# Mutating a nanobody against H/ACA ribonucleoprotein complex subunit 2

The nanobody covers a mostly helical surface of H/ACA ribonucleoprotein complex subunit 2, where a histidine and several leucines lie beside charged side chains.

Target sequence: MSQEAVNPKAYPLADAQLAQSIQELINQAANYKQLKKGANEATKTLNRGIAEFVVMAADAEPLEILLHLPLLAEDKNVPYVFVPSMQALGRACGVTRPVIACSVTSNEGSNLKDPINKLKIAIEKLLI

Starting nanobody: EVQLVESGGGLVQAGGSLRLSCVASGIEASTDLMAWYRQPPGNERDWVATIVRSRTLYADSVKGRFTVSRDNAKNTLYLQMNSLEPEDTATYYCWDILNGIWGQGTLVTVSS

Modelled complex:
């Protein structure tokens, strides 16, 4: 198992169980076209007010390219969380490349509304 | 389209100060989501500072010496650099985070 320290600026960090639940929902969101991949796309969703929550990878290098996302999410009152691995996040997003950030987006007609709200509550508990 | 123009670079002795400017122009220009980066000669770009509306983050190497400010009326972002050291020698760029636009850069040379 890796002994590398997680960057302390990657706060809050989901534990393994929550990270798995987040990644499962991200895969569903990709199938329902409720997912935007990439730091630039996540930034746009926050500015446009369509982001339900934002997920970032704690092993992104350099991490500083993501650090505006927590600030912007707080400004917009949107939950945000780090997961440990950009490789695992990429797989959850349905791509073969690493993904360092993504955003789950709103859709009024979606069957994902309840699962999204459940995860938002779990993420919000980490931010307290 | 958004354009960024940096200025204020030059030659300064160690211990000195400079103020860099980054003027954002264009219909959707804004200084709400901006960053400063620098590229030392022969090296990759390094992050210096990020501003998100009223909040600012700094790289540890410049914290306490560099201050970011902005003038929204002029769509201008500033970088005040104090207590300059030769290691601060670099081309300094501003970056518009939302639009993904870089400026052309302004060279700062700090001599000992």
């Amino acid at each position: 198992m890796s002994q590398e320290a997680v960057n302390p600026k990657a706060y809050p960090l989901a534990d393994a169980q929550l990270a798995q639940s987040i990644q499962e929902l991200i895969n569903q969101a990709a199938n329902y076209k409720q997912l935007k991949k990439g730091a630039n796309e996540a930034t746009k969703t926050l500015n446009r007010g369509i982001a339900e929550f934002v997920v970032m990878a704690a092993d992104a290098e350099p991490l500083e390219i993501l650090l505006h996302l927590p600030l912007l999410a707080e400004d917009k009152n949107v939950p945000y969380v780090f997961v440990p691995s950009m490789q695992a996040l990429g797989r959850a997003c349905g791509v073969t490349r690493p993904v360092i950030a993504c955003s789950v987006t709103s859709n009024e007609g979606s069957n994902l509304k309840d699962p999204i709200n459940k995860l938002k509550i779990a993420i919000e508990k980490l931010l307290i | 389209e958004v354009q960024l123009v940096e200025s204020g670079g030059g030659l300064v002795q160690a211990g000195g100060s400079l103020r860099l400017s980054c003027v954002a122009s264009g219909i959707e220009a804004s200084t709400d989501l901006m960053a400063w980066y620098r590229q030392p000669p022969g090296n990759e770009r390094d992050w210096v500072a990020t501003i998100v509306r009223s909040r600012t983050l700094y790289a540890d190497s410049v914290k306490g010496r560099f201050t970011v400010s902005r003038d929204n009326a002029k769509n201008t972002l500033y970088l005040q650099m104090n207590s300059l050291e030769p290691e601060d020698t670099a081309t300094y760029y501003c970056w518009d985070i939302l639009n993904g636009i870089w400026g052309q850069g302004t060279l700062v040379t700090v001599s000992s």

Numbering runs sequentially along each chain, without an antibody scheme. All structures and binding effects described here are predicted by computation, not measured. Each variant is built on and compared with the parent sequence, the best nanobody so far.

## E28G, T31V, R53Y and G100K

Binder Arg53 in CDR2 forms a salt bridge with target Asp75, while Glu28 and Thr31 in CDR1 and Gly100 in CDR3 make no lasting contact. The variant ranks far lower. It has no reliable pose; losing the charge pair may contribute, but the four mutations cannot be separated.

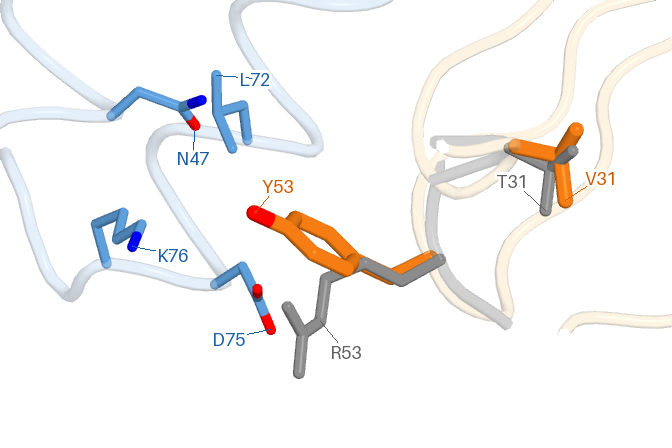
R53Y and T31V overlaid on the parent pose near target Leu72 and Asp75, with old side chains gray, new ones orange and target residues blue. Each close-up shows one of several predicted models, with close polar atoms joined by dashes; the description keeps to bonds found in a majority of the models.

## T31V and L57V

Binder Leu57 in CDR2 rests against target Leu71, and binder Thr31 has no regular partner. Valine at both sites is predicted to be very damaging. The binder's placement becomes uncertain, and the contacts do not show which mutation matters.

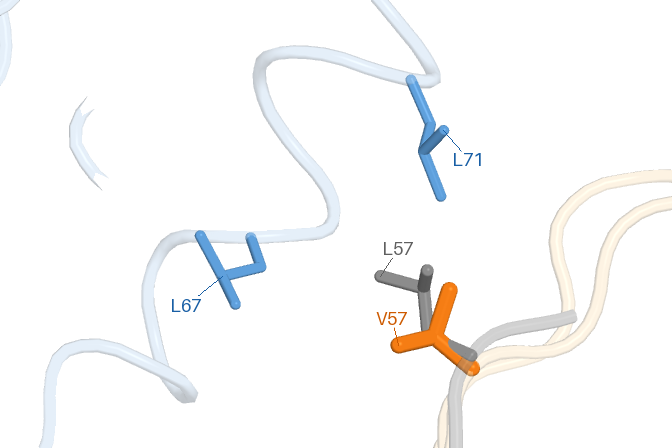
L57V beside target Leu67 and Leu71.

## R55N and I97L

Arg55 in CDR2 lies against target Leu71, hydrogen-bonds to its backbone and pairs with target Glu74. Ile97 in CDR3 meets target His68. This variant comes out behind in the prediction, without a dependable pose. Short, neutral asparagine probably cannot replace arginine's reach and charge.

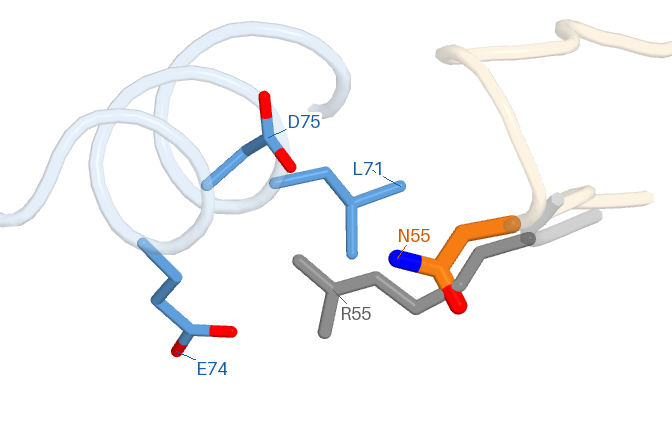
R55N near target Leu71, Glu74 and Asp75.

## L33S and R55W

Leu33 in CDR1 touches target Leu72, and binder Arg55 engages target Leu71 and Glu74. The pair ranks much lower. No clear binding mode emerges, plausibly because serine gives up hydrophobic surface and tryptophan cannot form a salt bridge.

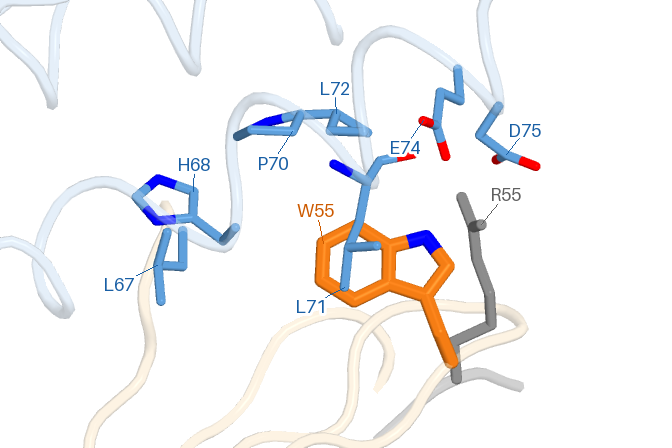
R55W overlaid on the parent pose near target Leu71 and Glu74.

## L33Y, T50E, R53P and L57F

Binder Leu33, Thr50, Arg53 and Leu57 contact target Leu72, His68, Asp75 and Leu71, respectively. The prediction puts this variant far behind, with its position unresolved. Two added rings, a new acid and a backbone-restricting proline offer several possible causes.

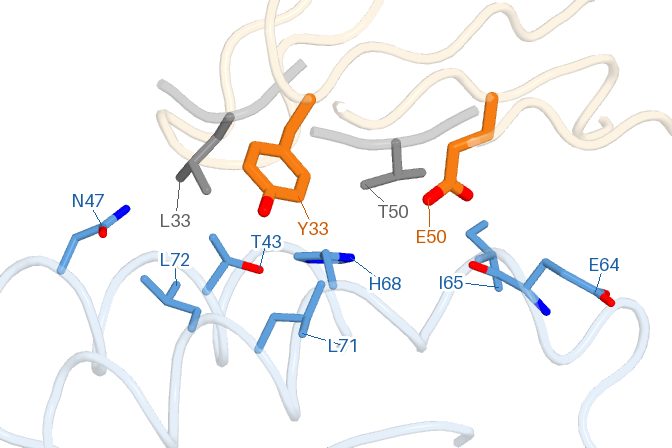
L33Y and T50E around target His68 and Leu72.

## L33Y and R55L

Binder Leu33 sits against target Leu72, while binder Arg55 spans target Leu71 and Glu74. These mutations are predicted to be strongly damaging, and no trustworthy pose results. Leucine at 55 is nonpolar like arginine's stem but lacks its charged, hydrogen-bonding tip, which may be part of the cost.

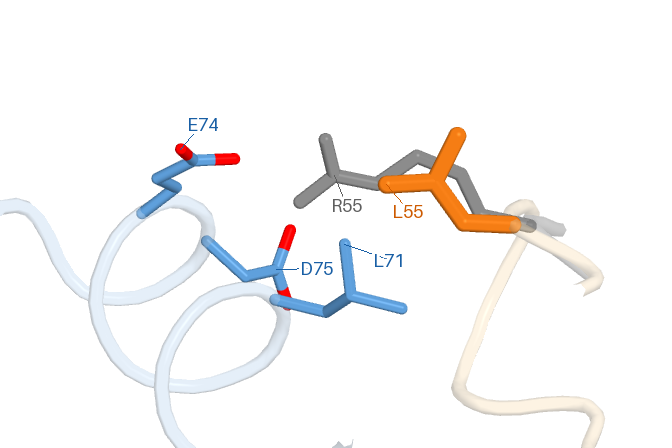
R55L overlaid on the parent pose beside target Leu71, Glu74 and Asp75.

## R53G and L57V

In CDR2, Arg53 pairs with target Asp75 and Leu57 leans on target Leu71. Shortening both gives a variant that ranks far lower and cannot be placed reliably. Glycine removes the positive charge and may also loosen the loop.

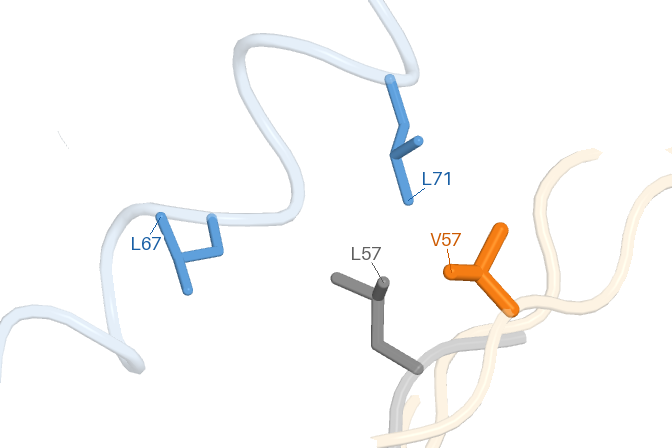
L57V next to target Leu67 and Leu71.

## S30N and I97L

Ser30 in CDR1 has no persistent contact, and binder Ile97 touches target His68. The variant comes out ahead in the prediction and becomes the parent sequence. Binder Asn30 remains unpartnered, Leu97 keeps the histidine contact, and Leu57 now also reaches target Leu67. A small shift in seating could explain the gain, though neither mutation can be credited alone.

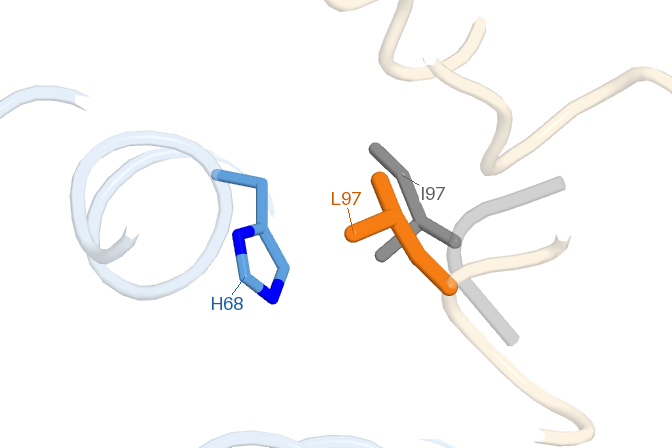
I97L beside target His68.

## R53K and L57V

Binder Arg53 bridges to target Asp75, close to the like charge of target Lys76, and binder Leu57 covers target Leu67 and Leu71. The result ranks lower. Lys53 loses the aspartate but stays near the target lysine, while Val57 retains only target Leu71. In this combination, the missing salt bridge may leave repulsion uncompensated.

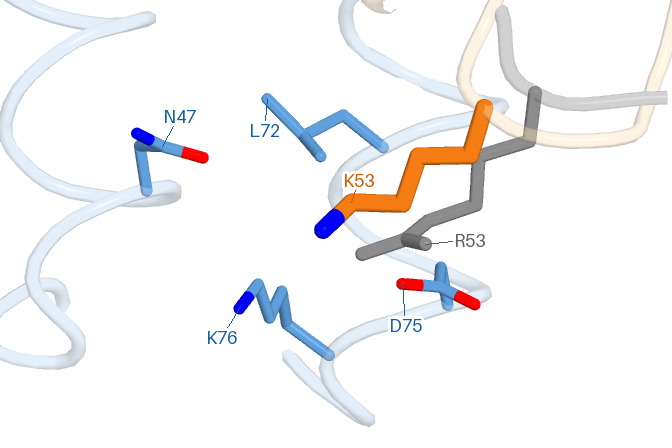
R53K near target Asp75 and Lys76.

## T50V, L97I, L98M and G100D

Binder Thr50 grazes target His68. In CDR3, Leu97 contacts that histidine, Leu98 meets target Lys44 and Asn47, and Gly100 brushes target Asn40. Together the mutations are predicted to be severely damaging. The pose is uncertain, so the loss cannot be traced to any one contact.

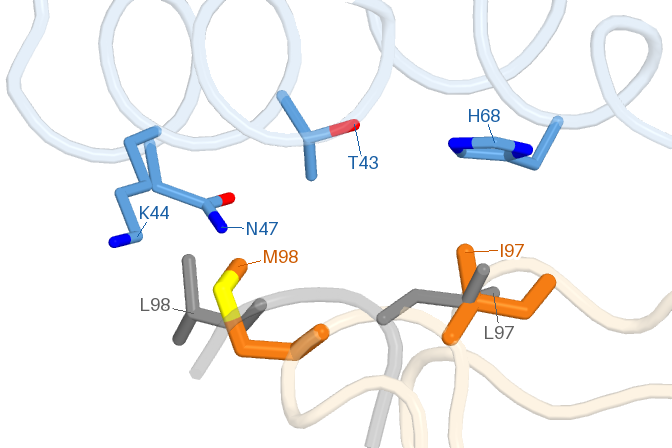
L98M and L97I with target Thr43, Lys44, Asn47 and His68.

## E28G, R53K, S54D and G100R

Binder Glu28 and Ser54 lack stable contacts, Arg53 pairs with target Asp75, and Gly100 just reaches target Asn40. This variant ranks higher and is the new parent sequence.

Here Lys53 keeps the salt bridge, still near target Lys76, and Arg100 lies against target Asn40. Gly28 and Asp54 stay unengaged, while binder Leu33 trades target Leu72 for His68. The added CDR3 contact and preserved charge pair may account for the gain, but no mutation is isolated.

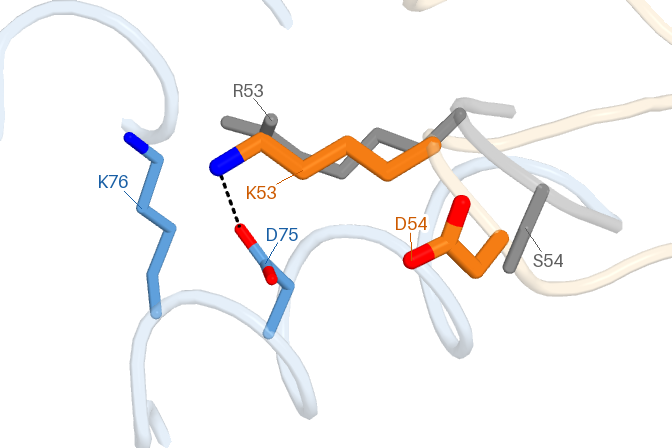
R53K and S54D near target Asp75 and Lys76.

## L57V and L97I

Binder Leu57 contacts target Leu67 and Leu71, and binder Leu97 contacts target His68. The pair is predicted to be advantageous and is carried forward. Ile97 keeps the histidine, Val57 only skims target Lys9, Leu67 and Leu71, and framework Trp47 gains contact with target Lys9 and Leu67. A smaller residue at 57 may let the framework settle closer, although the earlier L57V variants suggest this depends on the surrounding sequence.

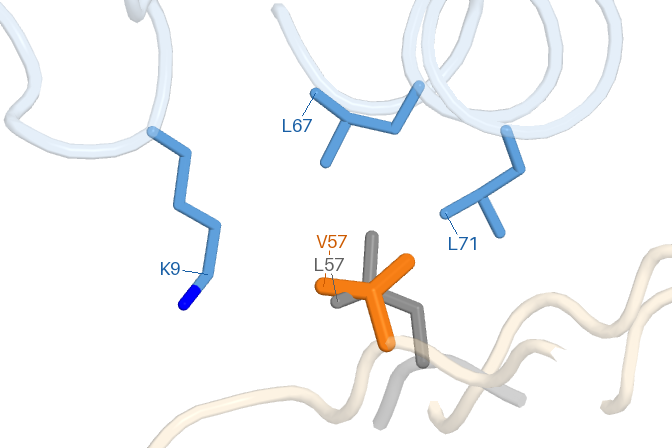
L57V with target Lys9, Leu67 and Leu71.

## L33V, V52A, R55Y and Y58H

Binder Leu33 touches target His68. In CDR2, Val52 nestles among target His68, Leu71 and Leu72, Arg55 engages target Leu71 and Glu74, and Tyr58 grazes target Lys9. The variant falls far behind in the prediction, with no settled pose. Trimming two hydrophobic side chains while removing a salt bridge probably undermines the center of the interface.

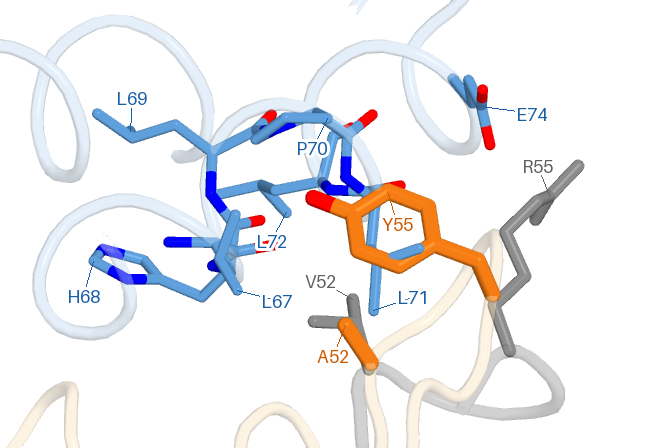
R55Y and V52A overlaid on the parent pose near target His68, Leu71, Leu72 and Glu74.

## T31L, K53Y, V57A and R100K

Binder Thr31 has no steady partner, Lys53 pairs with target Asp75, Val57 lightly meets target Lys9, Leu67 and Leu71, and Arg100 contacts target Asn40. This combination ranks much lower and gives no reliable placement. Every variant lacking a positive charge at 53 fares poorly, which makes K53Y a suspect.

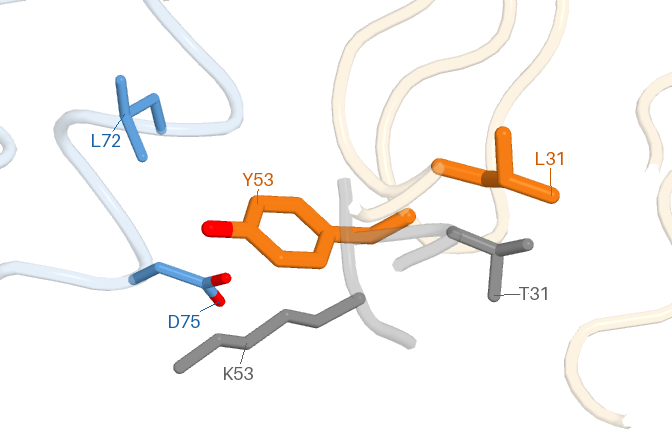
K53Y and T31L near target Leu72 and Asp75.

## V52I and R100K

Binder Val52 sits among target His68, Leu71 and Leu72, and binder Arg100 touches target Asn40. The mutations are predicted to be highly damaging, leaving the pose in doubt. Isoleucine's extra carbon may overfill a snug site, though lysine at 100 also appears only in poorly ranked variants.

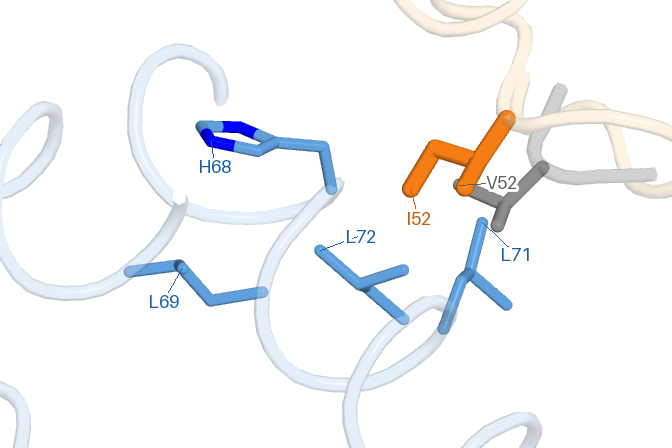
V52I among target His68, Leu71 and Leu72.

## N30S and L33I

In CDR1, Asn30 has no lasting contact and Leu33 touches target His68. The variant comes out ahead in the prediction and takes over as the parent sequence. Ser30 remains unengaged, Ile33 reaches both target His68 and Leu72, and binder Arg55 adds contact with target Asp75. Isoleucine branches nearer the backbone, which may fit this patch of helix better.

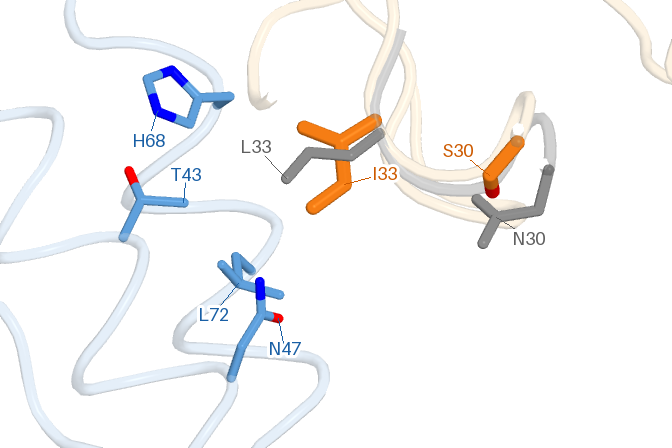
L33I and N30S with target Thr43, Asn47, His68 and Leu72.

## V52G, R55T, T56K and L98F

Binder Val52 contacts target His68, Leu71 and Leu72, and binder Arg55 lies across target Leu71, Glu74 and Asp75. Binder Thr56 brushes target Leu71, and binder Leu98 meets target Thr43. The variant ranks far lower, with no well-defined pose. Losing both the valine side chain and the arginine salt bridge is a plausible cause.

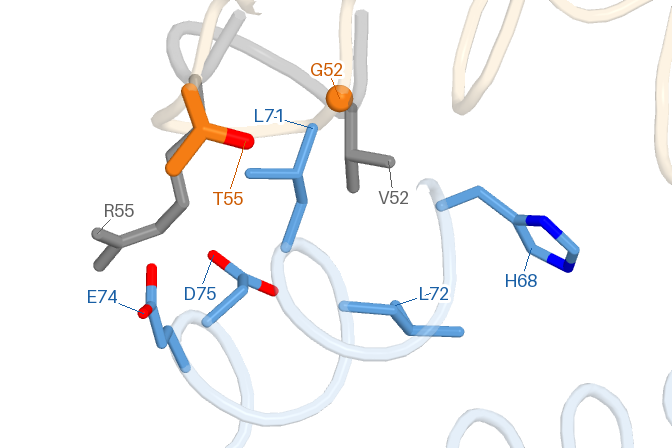
R55T and V52G overlaid on the parent pose near target His68, Leu71 and Glu74.

## V57F and Y58W

Binder Val57 skims target Lys9, Leu67 and Leu71, while binder Tyr58 makes a backbone hydrogen bond with target Lys9. The prediction places this variant far behind. Phe57 presses against target Leu67, Pro70 and Leu71, but Trp58 loses the hydrogen bond and only grazes the lysine. Binder Thr50 gains target Leu67, and binder Lys53 is no longer close to target Lys76. The larger rings may shift the binder, but the contacts do not readily explain so large a loss.

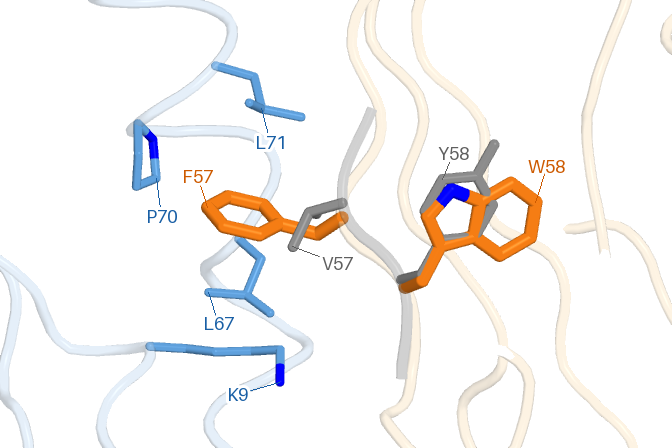
V57F and Y58W with target Lys9, Leu67, Pro70 and Leu71.

## E28G, L33I, R53K, S54D, L57V and G100R together

The best design overall is the parent sequence produced by N30S and L33I. It ranks far higher than the start and has a confidently predicted interface. Six mutations remain, with positions 30 and 97 back at their starting residues.

Final nanobody: EVQLVESGGGLVQAGGSLRLSCVASGIGASTDIMAWYRQPPGNERDWVATIVKDRTVYADSVKGRFTVSRDNAKNTLYLQMNSLEPEDTATYYCWDILNRIWGQGTLVTVSS

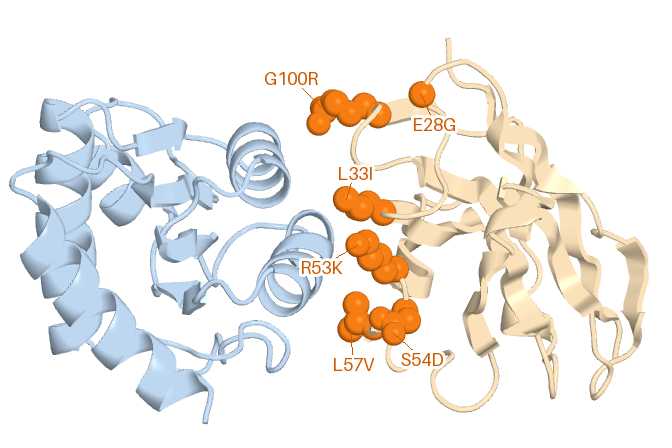
The final complex, with the target pale blue, the binder pale orange and side chains that differ from the start as orange spheres.

## What the predictions favor against this target

The predictions favor compact side chains over target His68, Leu71 and Leu72. Binder Val52 touches all three, Ile33 spans the histidine and target Leu72, and Thr50 and Ile97 also meet the histidine. Beside this patch they favor long, positive side chains, with binder Lys53 paired to target Asp75 and binder Arg55 to target Glu74. Arginine can also make the salt bridge at 53.

At the edges, binder Leu98 covers target Thr43, and framework Trp47 meets target Lys9, Glu64 and Leu67, accompanied by a small valine at binder position 57. Target Lys9 also forms a backbone hydrogen bond with binder Tyr58 and a salt bridge with binder Asp60.

The predictions argue against removing the positive charge at binder position 53 or 55, resizing Val52, placing aromatic rings at 33 or 57, and replacing Thr31 or Tyr58. These preferences are inferred from mutations made in groups, and as L57V shows, the same mutation can accompany a predicted gain in one sequence and a loss in another.